Engineer: The target is a polymerase nucleotidyl transferase domain-containing protein from Spirochaetota: MESANEIMNTILENKDRIKQYGVRKIGIFGSYARGEQNADSDVDLVAEFEDGAKNFDSYMELCFFLEEILHKKVDVLTPEGIDPLMKPGIEKETMYERL

The starting nanobody, numbered sequentially along its chain, is: QVQLVETGGGLVQAGGSLRLSCAASGNSLSDAIVGWFRQAPGKQRELVAAITKKGLMFYADSVKGRFTISRDNTKGSVYLQMNSLKPEDTAVYYCAATDRRTRGLEFAYWGRGTQVTVSS

Predicted complex (target, then binder):
């Protein structure tokens, strides 16, 4: 069963491609970040896009690519899309990398 | 077999409001990315709004500030609140959803559409 560090290493190995979707920073939160994941767990990610780069097409292409390289379902949030009530908890547990 | 059902379309005067609803027969939409698309005569189908499982929302520029997408995960339904309607919003509106039983992110399920007509 993959760890959050193994997930992040795969992401970083593909960073040039991920940057092409306009992503400058990515984080792992949720069950992977807490070490509570199972084989069917979705990978919860926060993607920070360059200004003006986010639209539905780039978002969906990013999600599709991430699912292809990780071989797992992903759920991608953006920092501005995080529910304010959940934001402190998510930020506390998130493992970030700049791309 | 999953069928999406749109309700809430109709005829409304410019400046008016409509609320569209989308529900799935036999399944919940709570795990899907759900989108509202529209197609006017002679035009290509275009995305109007989309909402992800965790509530991230996207809007076409032409509807920002006027339309609001939402979901009720308890009922498994998705809604499109359309305010300040304009004649150019006239179209058939379709609900579409991804099939999250697989890793694909294609919109696999489509409703039959509901007509929205905005008179001047």
């Amino acid at each position: 069963m993959e760890s959050a560090n193994e997930i992040m290493n795969t992401i970083l190995e593909n960073k040039d491609r991920i940057k092409q979707y306009g992503v400058r920073k990515i984080g792992i939160f949720g069950s992977y970040a807490r070490g509570e994941q199972n084989a069917d767990s979705d990978v919860d990610l926060v993607a920070e896009f360059e200004d003006g780069a986010k639209n539905f097409d780039s978002y969906m292409e990013l999600c599709f690519f991430l699912e292809e390289i990780l071989h797992k379902k992903v759920d991608v949030l953006t920092p501005e899309g995080i529910d304010p009530l959940m934001k402190p908890g998510i930020e506390k547990e998130t493992m970030y990398e700049r791309l | 077999q999953v069928q999406l059902v749109e309700t809430g379309g109709g005829l409304v005067q410019a400046g008016g409001s409509l609320r569209l609803s989308c529900a799935a027969s036999g399944n919940s939409l709570s795990d899907a990315i759900v989108g509202w698309f529209r197609q006017a005569p002679g035009k290509q189908r275009e995305l109007v709004a989309a909402i992800t499982k965790k509530g991230l929302m996207f809007y076409a520029d032409s509807v920002k500030g006027r339309f609001t997408i939402s979901r009720d995960n308890t009922k498994g339904s998705v809604y499109l609140q359309m305010n300040s309607l304009k004649p150019e919003d006239t179209a058939v509106y379709y609900c579409a959803a991804t099939d999250r039983r697989t890793r694909g992110l294609e919109f696999a399920y489509w409703g039959r559409g509901t007509q929205v007509t905005v008179s001047s």

Analyst: All structures and outcomes here are computed, not measured by experiment.

Engineer: The first variant makes L56V in CDR2, plus T98L and R103G in CDR3. L56 packs against target Y59, T98 has no steady partner, and R103 touches target H71 and K72, hydrogen-bonding to the H71 backbone. What is the expected effect?

Analyst: It is expected to enhance binding, and becomes the parent. V56 touches target Y59 and L77, L98 reaches target M60, and binder M57 gains a backbone hydrogen bond to target K54. G103 loses the arginine's contacts, and binder K53 and K54 lose their salt bridges. Added hydrophobic packing may outweigh those losses, though no change is isolated.

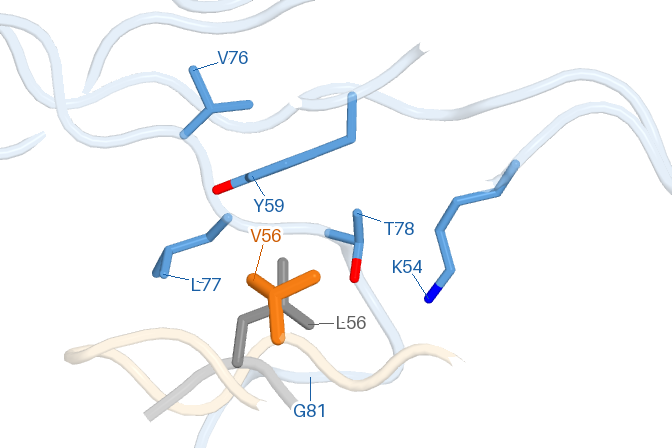
L56V near target Y59 and L77, with the old side chain gray, the new one orange and target residues blue. Each close-up shows one of several predicted models, with close polar atoms joined by dashes; some don't hold up in repeat predictions, and the text doesn't count them.

Engineer: Next come A50T in CDR2, L98A and R100K. A50 rests on target F56. L98 and R100 touch target M60, and R100 forms a salt bridge with target E67. Is binding lower or higher?

Analyst: Much lower, by prediction, with no reliable bound arrangement. Threonine may crowd target F56, while alanine offers less packing surface than leucine. The parent stays.

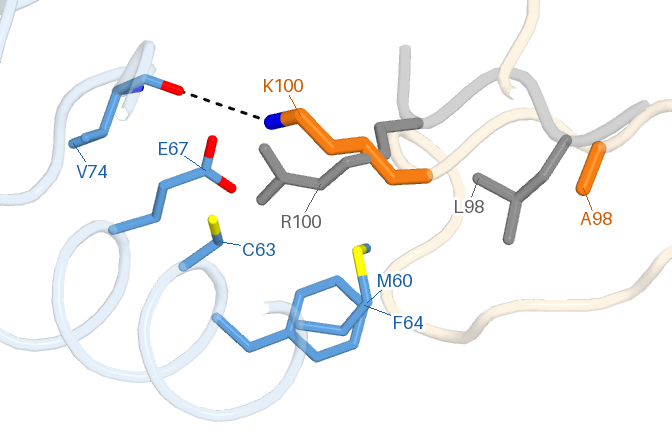
R100K and L98A near target M60, F64 and E67.

Engineer: Evaluate I33V in CDR1, with G55S and F58E in CDR2. I33 contacts target F56 and M60, G55 grazes target G81, and F58 lies against target K54, N55, F56 and Y59.

Analyst: A far worse predicted binder, with no trustworthy placement. Swapping a broadly packed ring for a charge is a plausible cause.

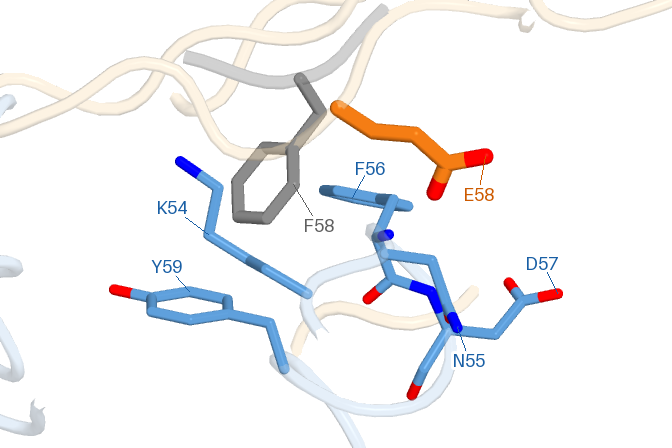
F58E near target F56 and Y59, overlaid on the parent's pose.

Engineer: What should I33T, V56G and L105I do? I33 touches target F56 and M60, V56 target Y59 and L77, and L105, in CDR3, target M60 and F64.

Analyst: They are expected to diminish binding sharply, and the complex is uncertain. Threonine adds polarity and glycine removes a side chain, probably weakening hydrophobic packing.

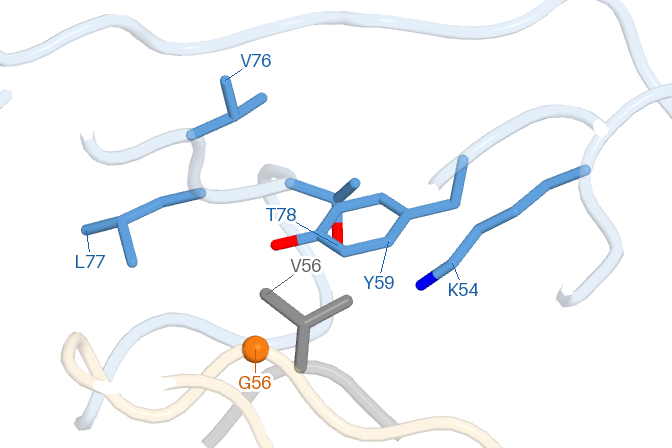
V56G near target Y59 and L77.

Engineer: Is binding lower or higher after A50Y, V56Y, L98F and R100Q? The old residues meet target F56, Y59 and L77, M60, and M60 and E67, respectively.

Analyst: Far lower in the prediction, with no dependable pose. Three new rings may overfill spaces suited to smaller side chains.

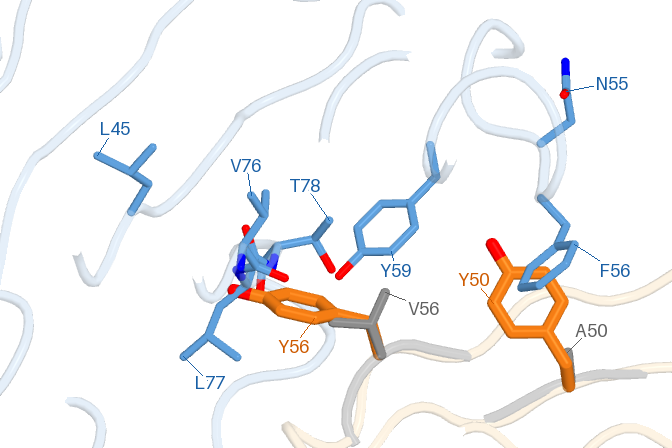
V56Y and A50Y near target F56, Y59 and L77, overlaid on the parent's pose.

Engineer: Evaluate T52V and M57T in CDR2, with R100P and R101S. T52 touches target Y59, M57 has its backbone bond, R100 meets target M60 and E67, and R101 has no steady partner.

Analyst: Predicted to be equivalent, so the parent stays. V52 adds target F56, T57 keeps the backbone bond, and binder K53 pairs with target D75. P100 and S101 make no lasting contact, binder L98 leaves target M60, and binder K54 leaves target L77. Gains and losses may cancel, and the bridge to target E67 looks dispensable.

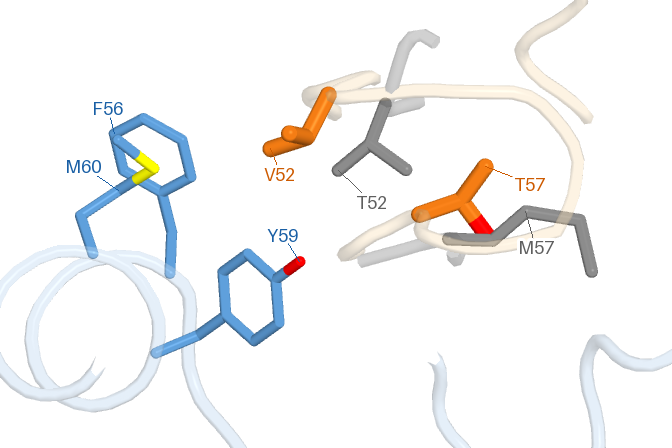
T52V and M57T near target F56, Y59 and M60.

Engineer: What is expected from G55S, F58A and L105F? G55 brushes target G81, F58 covers target F56, Y59 and their neighbors, and L105 touches target M60 and F64.

Analyst: Much weaker predicted binding, without a credible pose. Alanine cannot cover what the ring at 58 covers, though the other changes may contribute.

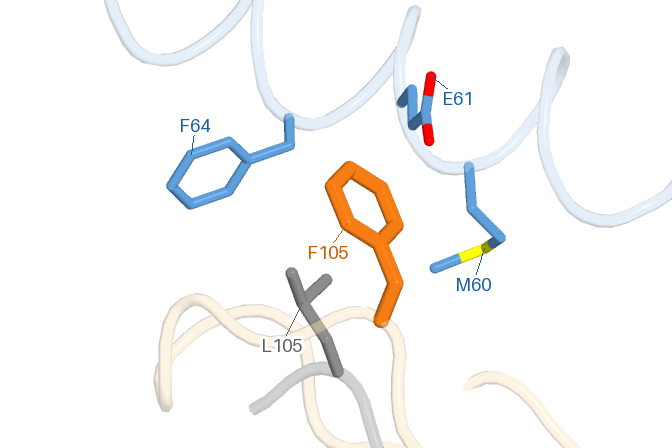
L105F near target M60 and F64.

Engineer: Lower or higher with A32Y, T52V, R100P and A108D? A32 in CDR1 and A108 in CDR3 lack steady contacts. T52 meets target Y59, and R100 target M60 and E67.

Analyst: Predicted binding is far lower, and the placement is unresolved. T52V and R100P were tolerated together earlier, so I suspect A32Y or A108D, perhaps through altered loop shape.

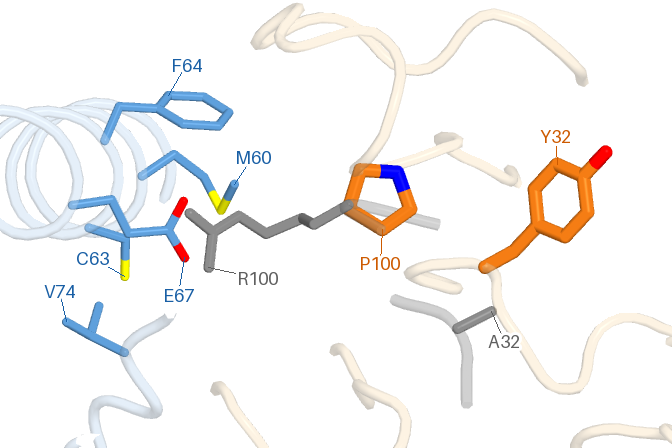
R100P and A32Y, with target M60, F64 and E67.

Engineer: Evaluate M57T, L98I, R100G and R101S. M57 bonds to target K54, L98 and R100 touch target M60, R100 also pairs with target E67, and R101 is free.

Analyst: A much worse binder, as modelled. T57 keeps its bond, I98 moves to target F56, and G100 and S101 hold nothing steadily. Glycine may loosen CDR3, but the contacts alone don't explain the drop.

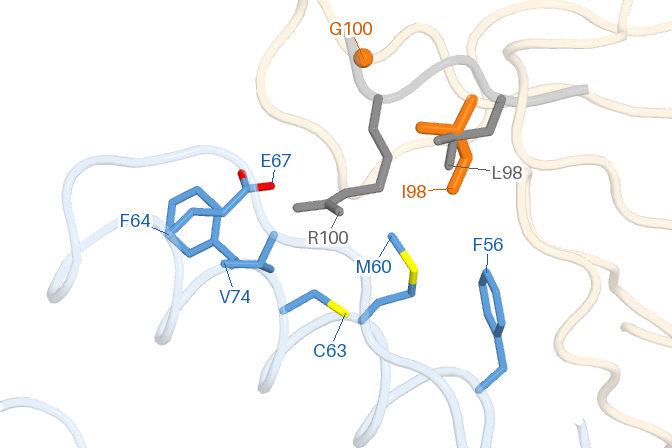
R100G and L98I near target F56, M60 and E67.

Engineer: What about K54W, F58D, L98Y and L105F? Binder K54, in CDR2, touches target L77, F58 the patch around target Y59, L98 target M60, and L105 target M60 and F64.

Analyst: They are expected to diminish binding greatly, leaving no convincing complex. Aspartate probably suits that aromatic patch poorly, and the larger rings may clash.

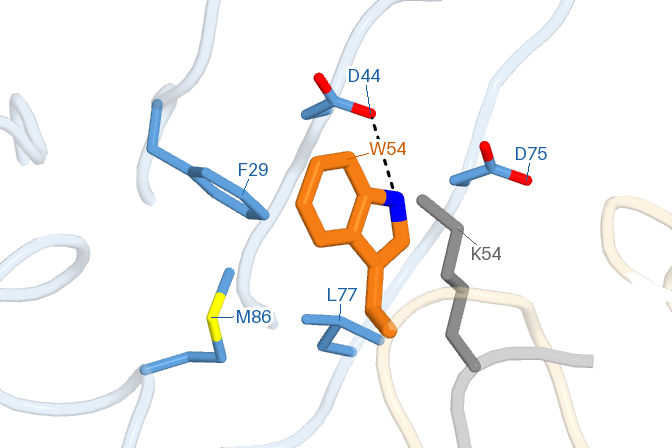
K54W near target D44, D75 and L77.

Engineer: Lower or higher after M57R, F58Y and F107V? M57 bonds to target K54, F58 covers target F56 and Y59, and F107, in CDR3, also touches target F56.

Analyst: Much lower, computationally, with no reliable pose. Position 58 stays aromatic, so a ring there is not sufficient. Its hydroxyl, the smaller 107, or arginine near target K54 could each hurt.

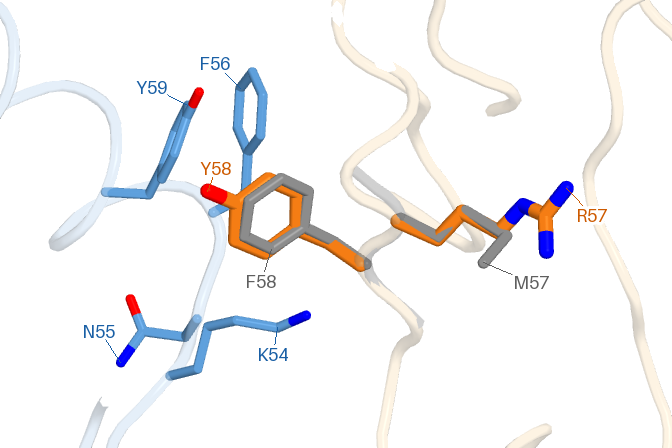
F58Y and M57R near target K54, F56 and Y59, overlaid on the parent's pose.

Engineer: Evaluate K54Q, F58Q and F107D. Binder K54 lies on target L77, and both phenylalanines contact target F56.

Analyst: A far worse predicted binder, with uncertain placement. Two polar replacements probably leave target F56 poorly covered.

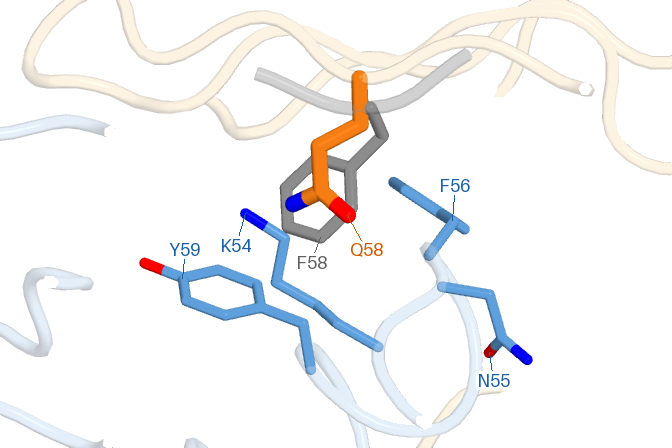
F58Q near target N55, F56 and Y59.

Engineer: What is expected of I33V, K54A, F58G and F107M? I33, F58 and F107 all touch target F56, and binder K54 touches target L77.

Analyst: A steep predicted loss, and no settled pose. Trimming several side chains around the same target ring likely spoils the fit.

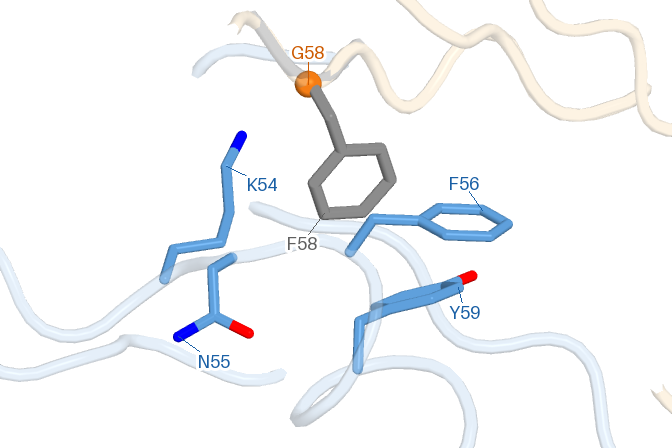
F58G near target F56 and Y59, overlaid on the parent's pose.

Engineer: Lower or higher with T52L, G55T, R100K and F107R? The old residues touch target Y59, G81 lightly, M60 and E67, and F56, respectively.

Analyst: Far lower, by prediction, with no trustworthy arrangement. Arginine puts charge into a hydrophobic cluster, and CDR2 may lack room for the added bulk.

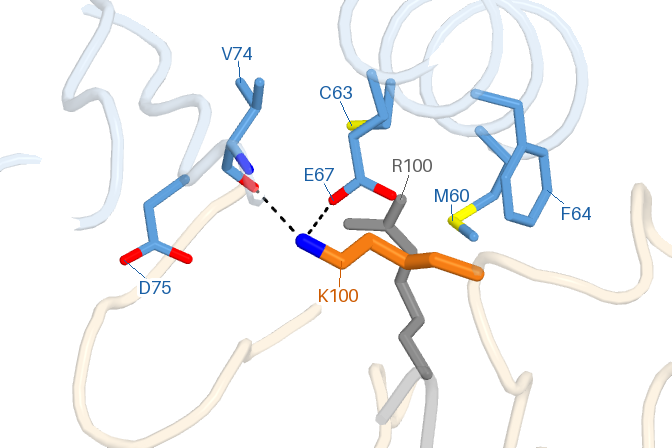
R100K near target M60, F64 and E67.

Engineer: Evaluate A50G, F58T, R100T and R101M. A50 and F58 contact target F56, R100 meets target M60 and E67, and R101 has no steady partner.

Analyst: A much worse modelled binder, again without a dependable pose. Shrinking both 50 and 58 may open a gap beside target F56.

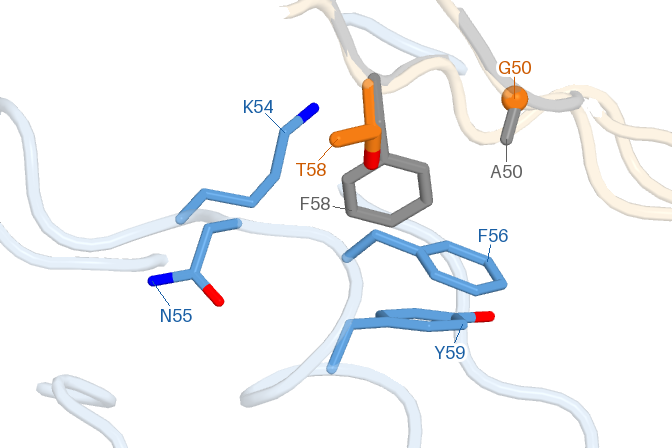
F58T and A50G near target F56 and Y59, overlaid on the parent's pose.

Engineer: What should T52V, R100P, G104T and L105S do? T52 touches target Y59, R100 target M60 and E67, and L105 target M60 and F64. G104, in CDR3, has no steady contact.

Analyst: They are expected to enhance binding, and this becomes the parent. V52 packs against target F56 and Y59, S105 keeps target M60, and P100 and T104 graze target F64. Binder K53 pairs with target D75, while binder K54 leaves target L77 and binder L98 leaves target M60. T52V and R100P brought no net gain in earlier combinations, so 104 and 105 may matter, perhaps by reshaping CDR3.

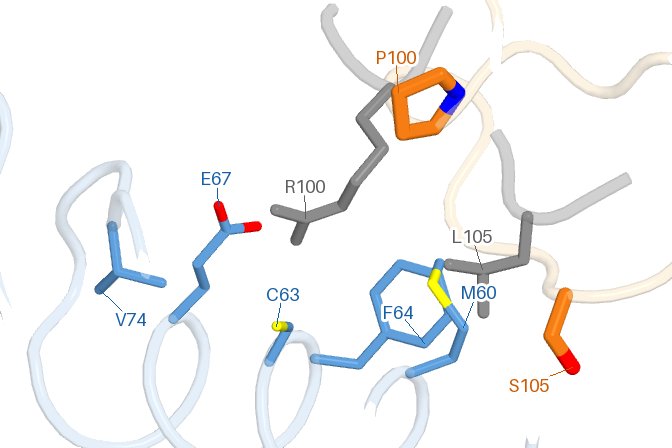
R100P and L105S near target M60, F64 and E67.

Engineer: Lower or higher after K54E, V56L, G103F and T104A? Binder K54 now skims target G81 and D83, V56 touches target Y59 and L77, and G103 and T104 brush target F64.

Analyst: Much lower predicted binding. F103 reaches target E67, but L56 loses target L77 and A104 has no partner. Binder V52 leaves target F56, and binder S105 leaves target M60. E54 only grazes target G81, possibly repelled by target D83.

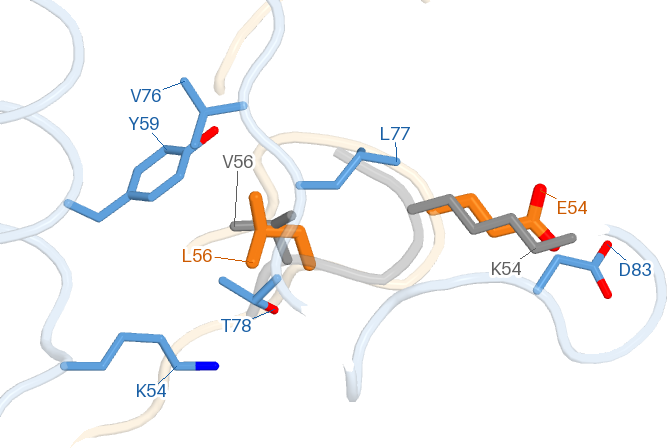
V56L and K54E near target Y59, L77 and D83.

Engineer: Evaluate S30N in CDR1, G55S and S105L. S30 has no steady contact, G55 skims target T78 and G81, and S105 touches target M60.

Analyst: A far worse predicted binder, despite new contacts. N30 stays free, S55 hydrogen-bonds to the target G81 backbone, L105 meets target D57, M60 and F64, and binder V52 adds target M60. Binder K53 loses target D75, however. Serine may strain a turn that needs glycine.

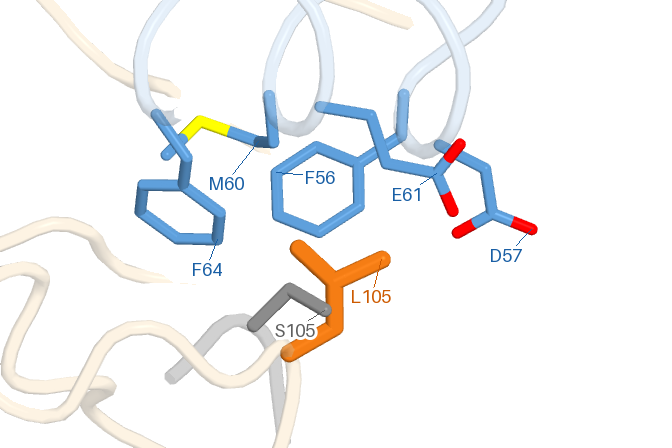
S105L near target D57, M60 and F64.

Engineer: What is expected from I33V, K53R and G55T? I33 touches target F56 and M60, K53 in CDR2 pairs with target D75, and G55 skims target T78 and G81.

Analyst: Greatly diminished predicted binding, with no reliable pose. Arginine keeps the charge, so I suspect reduced packing at 33 or strain at 55.

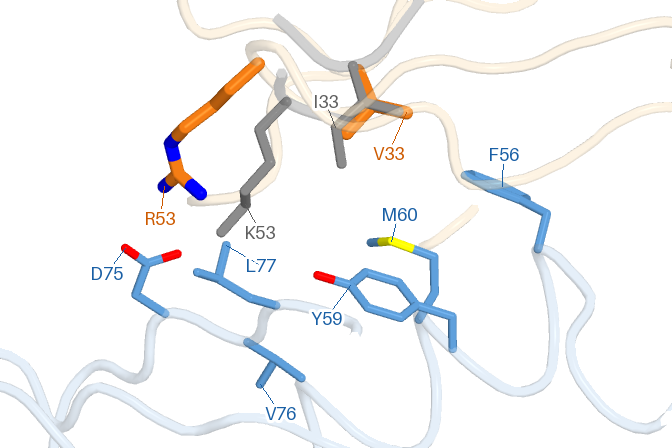
K53R and I33V near target F56, M60 and D75, overlaid on the parent's pose.

Engineer: Which design is best overall?

Analyst: The current parent, carrying T52V, L56V, T98L, R100P, R103G, G104T and L105S. Its predicted binding is far better than the start's, with a moderately confident interface: QVQLVETGGGLVQAGGSLRLSCAASGNSLSDAIVGWFRQAPGKQRELVAAIVKKGVMFYADSVKGRFTISRDNTKGSVYLQMNSLKPEDTAVYYCAALDPRTGTSEFAYWGRGTQVTVSS

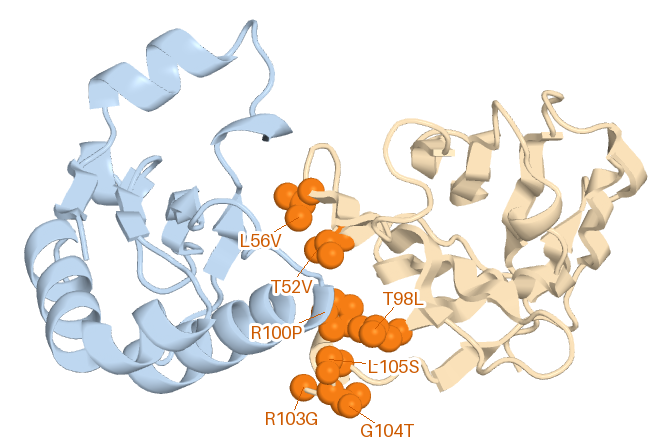
The whole final complex, target pale blue and binder pale orange, with changed side chains as orange spheres.

Engineer: What does this target want from a binder?

Analyst: The predictions favor close hydrophobic packing on target F56, Y59 and M60. Binder I33, framework L47, A50, V52, F58, L98 and F107 surround target F56, with a small side chain at 50, aliphatic ones at 33, 47, 52 and 98, and phenylalanines at 58 and 107. Compact binder V56 spans target Y59 and L77, and small S105 meets target M60. At the edges, binder K53 pairs with target D75, and binder M57 makes a backbone bond to target K54.

The predictions disfavor charges, gaps or extra rings in that cluster. Every variant replacing binder I33, A50, G55, F58 or F107 is predicted to be far worse, though always alongside other changes, so each individual preference remains an inference.